The target is a DUF4157 domain-containing protein from Paenibacillus.

Target sequence: MQLREVKRLAEQAGVGLDGVKIKIIRDPEMLDVPFAGWANPNGKEIQLYPNAFINEEQLIKTLAHERTHIFQVRIYGHAADDSMLRLFEDGAYGIEDTFWDYFKKKGN

Starting nanobody, numbered sequentially along the chain: QVQLQESGGGLVQAGGSLRLSCAASGSVSDINTAGWYRQAPGKQREFVAISAGRSTAYAGSVKGRFTISRDNAKNTVYLQMNSLEPEDTAVYYCNVIVGDGGYWGQGTQVTVSA

All structures and outcomes here are computed predictions, not measurements.

The first candidate is G53N in CDR2, where the binder's Gly53 only grazes the target's Asp90 and Gly91. Predicted binding improves, and this becomes the current lead. Asn53 hydrogen-bonds to target Asp90 and rests against it and Gly94, while the backbone at binder Arg54 and Ser55 also bonds to Asp90. The amide probably helps settle the loop around that carboxylate.

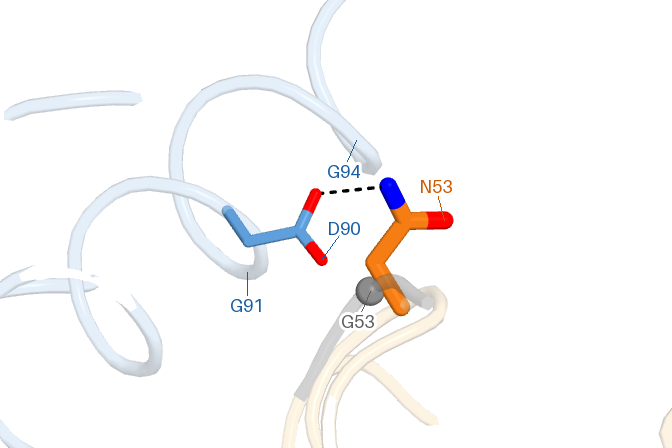
G53N beside target Asp90, Gly91 and Gly94, with the old side chain gray, the new one orange and target residues blue. Throughout, dashed lines are the polar contacts of just the one model drawn; the discussion ignores those that don't recur across predictions.

I50F changes a CDR2 isoleucine that lies against the target's Tyr76, Met84 and Leu87. On its own, it appears to strongly disfavor predicted binding, and the lead stands. No reliable docking emerges. The patch is hydrophobic, but a rigid ring may be too large for the space isoleucine fills.

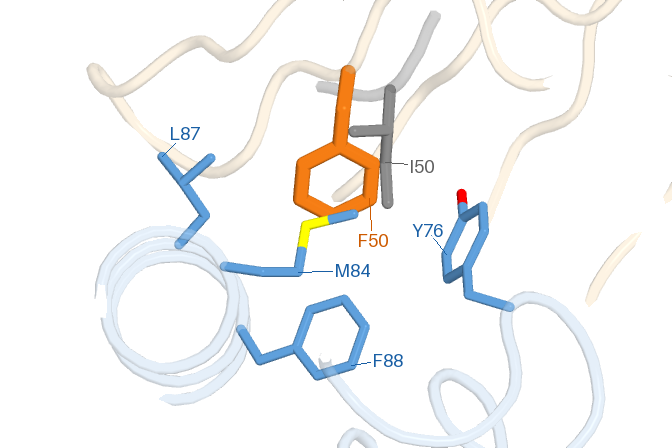
I50F with target Tyr76, Met84, Leu87 and Phe88.

G99F+G101Q replaces two CDR3 glycines. The backbone of Gly99 hydrogen-bonds to the target's Gly16 and Arg67, and Gly101 brushes target Arg67 and Phe71. The prediction places this candidate far below the current lead. Its position on the target is uncertain, and the pairing hides how much each mutation contributes.

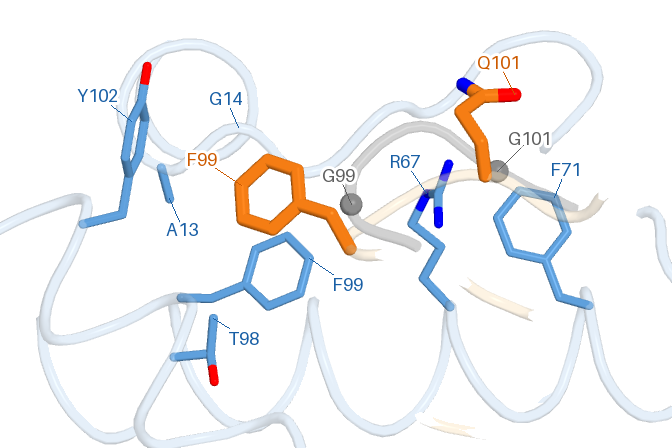
G99F+G101Q near target Arg67, Phe71, Thr98 and Phe99.

Y103H alters a CDR3 tyrosine that just reaches the target's Ile75. Modelled binding improves, so the mutation joins the lead. His103 has no consistent contact with the target, although binder Thr33 gains packing against target Gln72. Any benefit seems indirect, and the contacts do not really explain it.

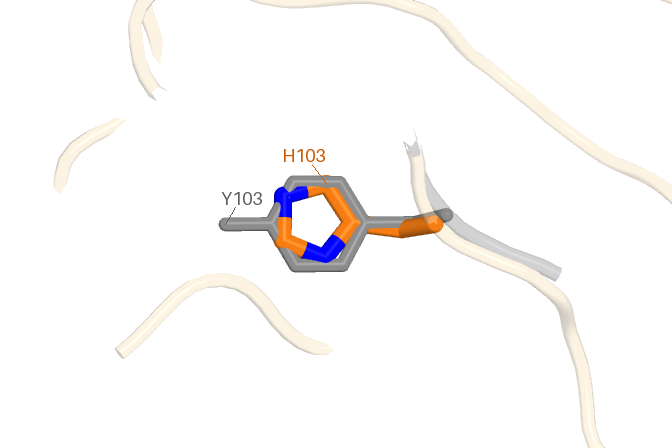
Y103H, with no target residue close enough to draw.

N53R+G102L changes Asn53, which bonds to the target's Asp90, and CDR3's Gly102, which skims target Phe71 and Ile75. Together they appear highly unfavorable for predicted binding and are dropped. The complex cannot be modelled with confidence. Arginine complements aspartate in charge but may be too long here, or leucine may crowd CDR3.

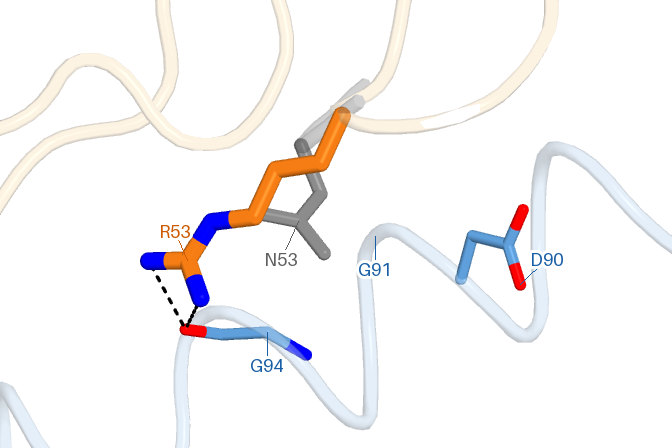
N53R beside target Asp90, Gly91 and Gly94.

D100L replaces a CDR3 aspartate in marginal contact with the target's Gly16 and Phe71. It ranks far beneath the current lead in predicted binding, with no dependable placement. Such light contacts do not account for the loss, though aspartate may help shape the loop.

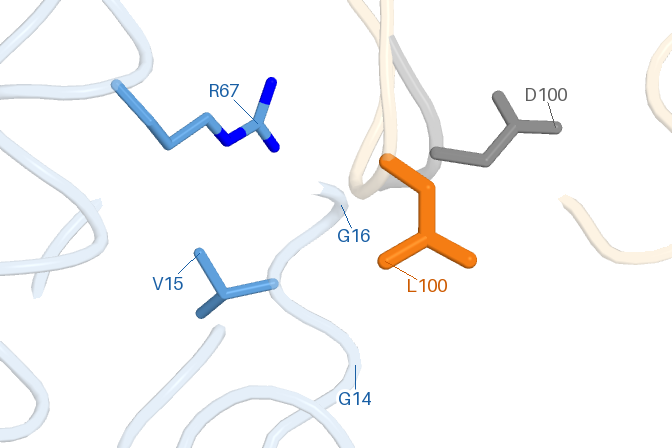
D100L, laid onto the earlier design's pose, near target Gly14, Val15, Gly16 and Arg67.

In T33D+A52G, the original CDR1 Thr33 hydrogen-bonds to the target's Gln72 and lies against Tyr76, while CDR2's Ala52 touches target Leu87. Expected binding worsens sharply, and neither mutation is kept. The model finds no convincing arrangement. Burying a charge beside the tyrosine could be costly, as could removing the methyl group that meets the leucine.

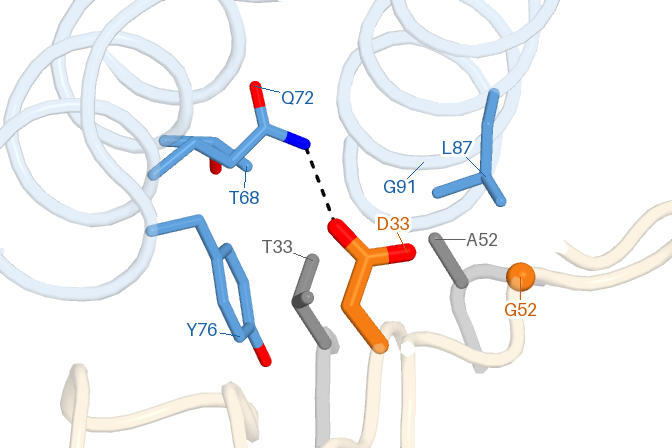
T33D+A52G with target Gln72, Tyr76 and Leu87.

D30T+N95I changes CDR1's Asp30, on the fringe of the target's Ile95 and Thr98, and CDR3's Asn95, which packs against target Ile75 and Tyr76 and hydrogen-bonds to the latter. The pair appears to weaken predicted binding greatly, leaving the lead unchanged. Docking is unreliable. Isoleucine cannot make the bond to Tyr76, a plausible cause that the pairing leaves unproven.

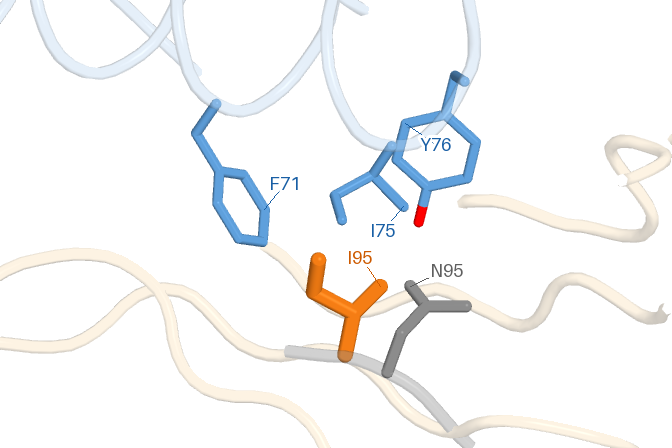
N95I with target Phe71, Ile75 and Tyr76.

G99F now comes alone, at the glycine whose backbone bonds to the target's Gly16 and Arg67. Its predicted binding falls below that of the current lead, which stays. The new ring meets target Gly14, Thr98, Phe99 and Tyr102, the Arg67 bond survives, and binder Phe47 reaches target Met84. However, the Gly16 bond goes, binder Thr33 leaves target Gln72, and binder Gly35 loses its backbone bond to target Tyr76. The ring seems to shift the interface without repaying the cost.

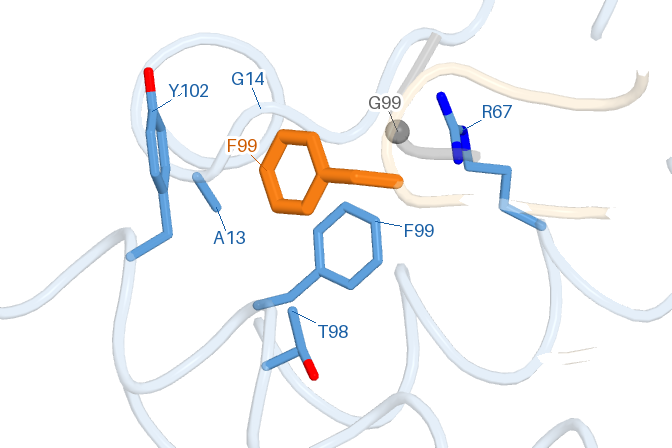
G99F near target Gly14, Arg67, Thr98, Phe99 and Tyr102.

I97F enlarges a CDR3 isoleucine nestled against the target's Phe71, Gln72 and Ile75. Predicted binding worsens severely, and the candidate is discarded. No trustworthy complex results, suggesting that this site, like binder position 50, has little room for a ring.

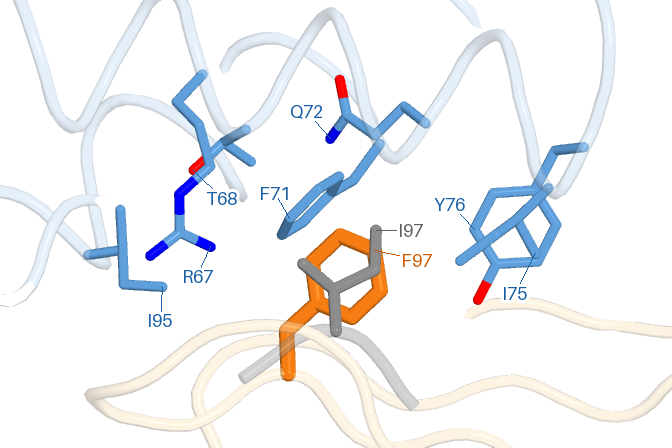
I97F among target Phe71, Gln72, Ile75 and Tyr76.

D30S+G99L revisits Asp30, at the edge of the target's Ile95 and Thr98, and Gly99, with its backbone bonds to target Gly16 and Arg67. The combination appears to favor predicted binding and becomes the current lead. Ser30 makes no lasting contact. Leu99 keeps the Arg67 bond and packs against target Ile95, Thr98 and Phe99. As with G99F, binder Phe47 gains its contact while Gly35's bond and Thr33's hold on target Gln72 disappear, so those shifts alone cannot explain either outcome. Leucine may fit this largely nonpolar surface better than phenylalanine, though removing the charge at position 30 could also help.

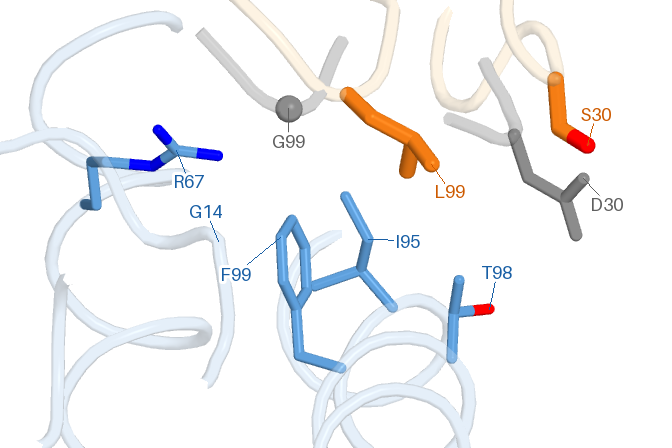
D30S+G99L near target Arg67, Ile95, Thr98 and Phe99.

N32Y+D100N changes CDR1's Asn32, which bonds to the backbone of the target's Gly91 and touches Ile95, and Asp100, which grazes target Phe71. The calculation puts it well below the current lead, and it is set aside. Tyr32 lies on target Gly94 and Ile95 and bonds to Thr98. Asn100 bonds to the backbone of target Gly14 and Gly16 and meets Val15 and Phe99. Yet the bonds from binder positions 32 and 53 to the target's backbone are lost, and they may matter more than the added contacts.

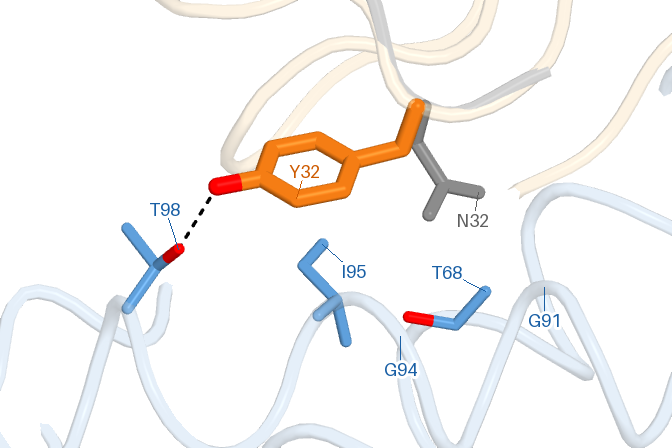
N32Y with target Gly91, Gly94, Ile95 and Thr98.

T33S+A57K alters Thr33, now resting on the target's Tyr76, and CDR2's Ala57, which scarcely reaches target Leu87. Computed binding improves, and both mutations enter the lead. Ser33 hydrogen-bonds to target Tyr76. Lys57 forms a salt bridge with target Asp81, bonds to Ser83 and packs against Met84, while binder Asn53 gains packing on target Gly94. Lysine's hydrocarbon stem and charged tip seem well matched to this spot, but the credit cannot be divided between the mutations.

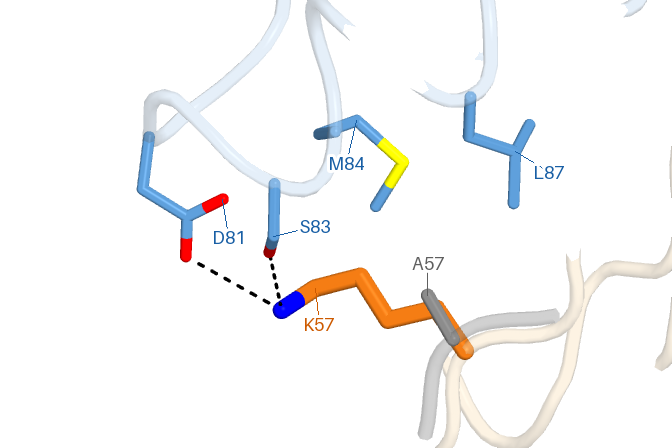
A57K with target Asp81, Ser83, Met84 and Leu87.

T56L+K57R changes CDR2's Thr56, in faint contact with the target's Leu87, and Lys57, which engages target Asp81, Ser83 and Met84. Jointly they appear to cut predicted binding heavily, so the lead holds. Leu56 still only skims target Leu87. Arg57 keeps the salt bridge and packing but not the bond to target Ser83, and binder Ser33 loses its bond to target Tyr76. Preserving the charge may not be enough when those bonds go.

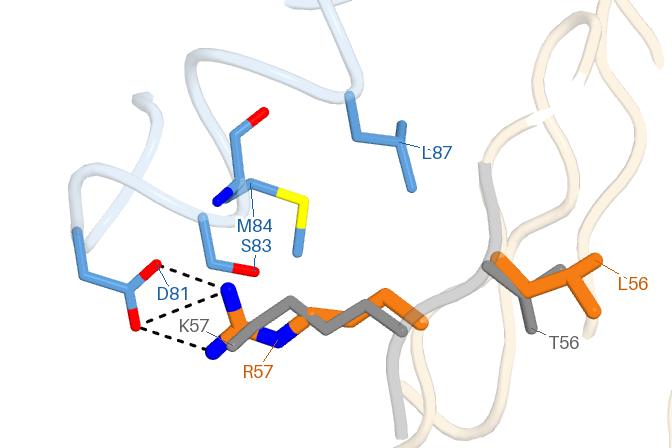
T56L+K57R with target Asp81, Ser83, Met84 and Leu87.

N53V+N95W replaces two asparagines, one bonded to the side chain and backbone of the target's Asp90, the other to target Tyr76. Predicted binding lands far short of the current lead, and the pair is rejected. No credible docking is found. Valine cannot supply the side-chain bonds and tryptophan is much bulkier, so either could be responsible.

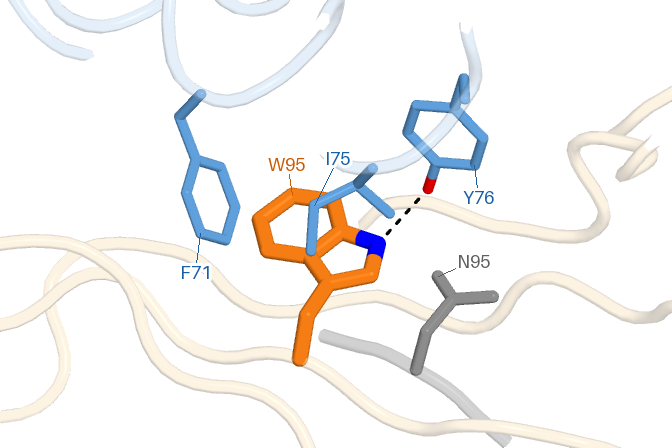
N95W with target Phe71, Ile75 and Tyr76.

G102V adds a side chain where Gly102 lightly touches the target's Phe71 and Ile75. Modelled binding worsens greatly, and the mutation is not retained. Val102 packs against both residues, binder Ile97 gains contact with target Ile75, and binder Leu99 reaches target Tyr102. However, binder Ser33 and Ile97 both lose their hold on target Tyr76. Bulk here may displace the loop, which would also fit the earlier candidate containing G102L.

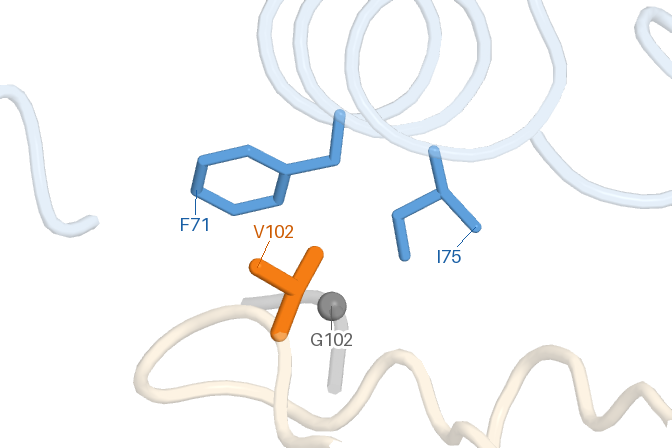
G102V beside target Phe71 and Ile75.

The best design carries D30S+T33S+G53N+A57K+G99L+Y103H. It is predicted to bind far better than the starting nanobody, with a confidently modelled interface.

Final sequence: QVQLQESGGGLVQAGGSLRLSCAASGSVSSINSAGWYRQAPGKQREFVAISANRSTKYAGSVKGRFTISRDNAKNTVYLQMNSLEPEDTAVYYCNVIVLDGGHWGQGTQVTVSA

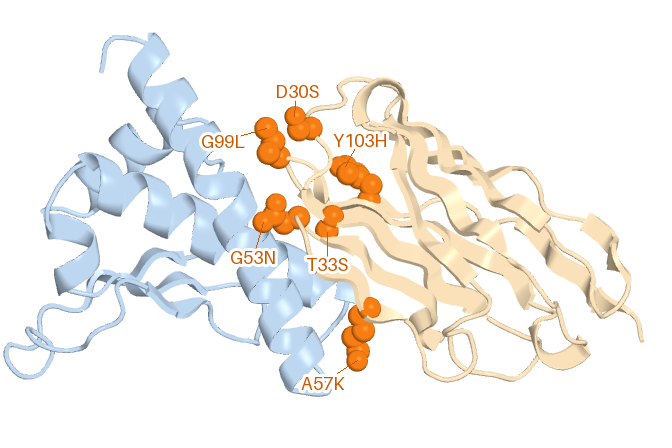
The whole final complex, with the target pale blue, the binder pale orange and side chains that differ from the start as orange spheres.

Against this mostly helical site, the predictions favor compact nonpolar side chains bordered by well-placed polar ones. In the binder, Ile50 and Ala52 cover the patch formed by target Tyr76, Met84 and Leu87, Ile97 meets target Phe71, Gln72 and Tyr76, and Leu99 lies on target Ile95, Thr98 and Phe99. The framework's Tyr37, Phe47 and Trp104 add packing on target Tyr76, Met84 and Ile75, respectively.

The favored polar groups are mostly short. The binder's Ser33 and Asn95 bond to target Tyr76, its Asn32 to the backbone of target Gly91, and its Asn53, Ser55 and Arg54 backbone to target Asp90. The longer Lys57 reaches target Asp81 and Ser83. Of the retained mutations, only G53N and Y103H have individual support, since the others arrive in pairs.

The predictions argue against phenylalanine at binder positions 50, 97 and 99, leucine at 100 and added bulk at 102. More tentatively, because the evidence comes from pairs, they discourage replacing Asn32, Asn53, Asn95 or Lys57. Extra contacts tend to be a poor trade when they cost the bonds to target Tyr76 and Asp90.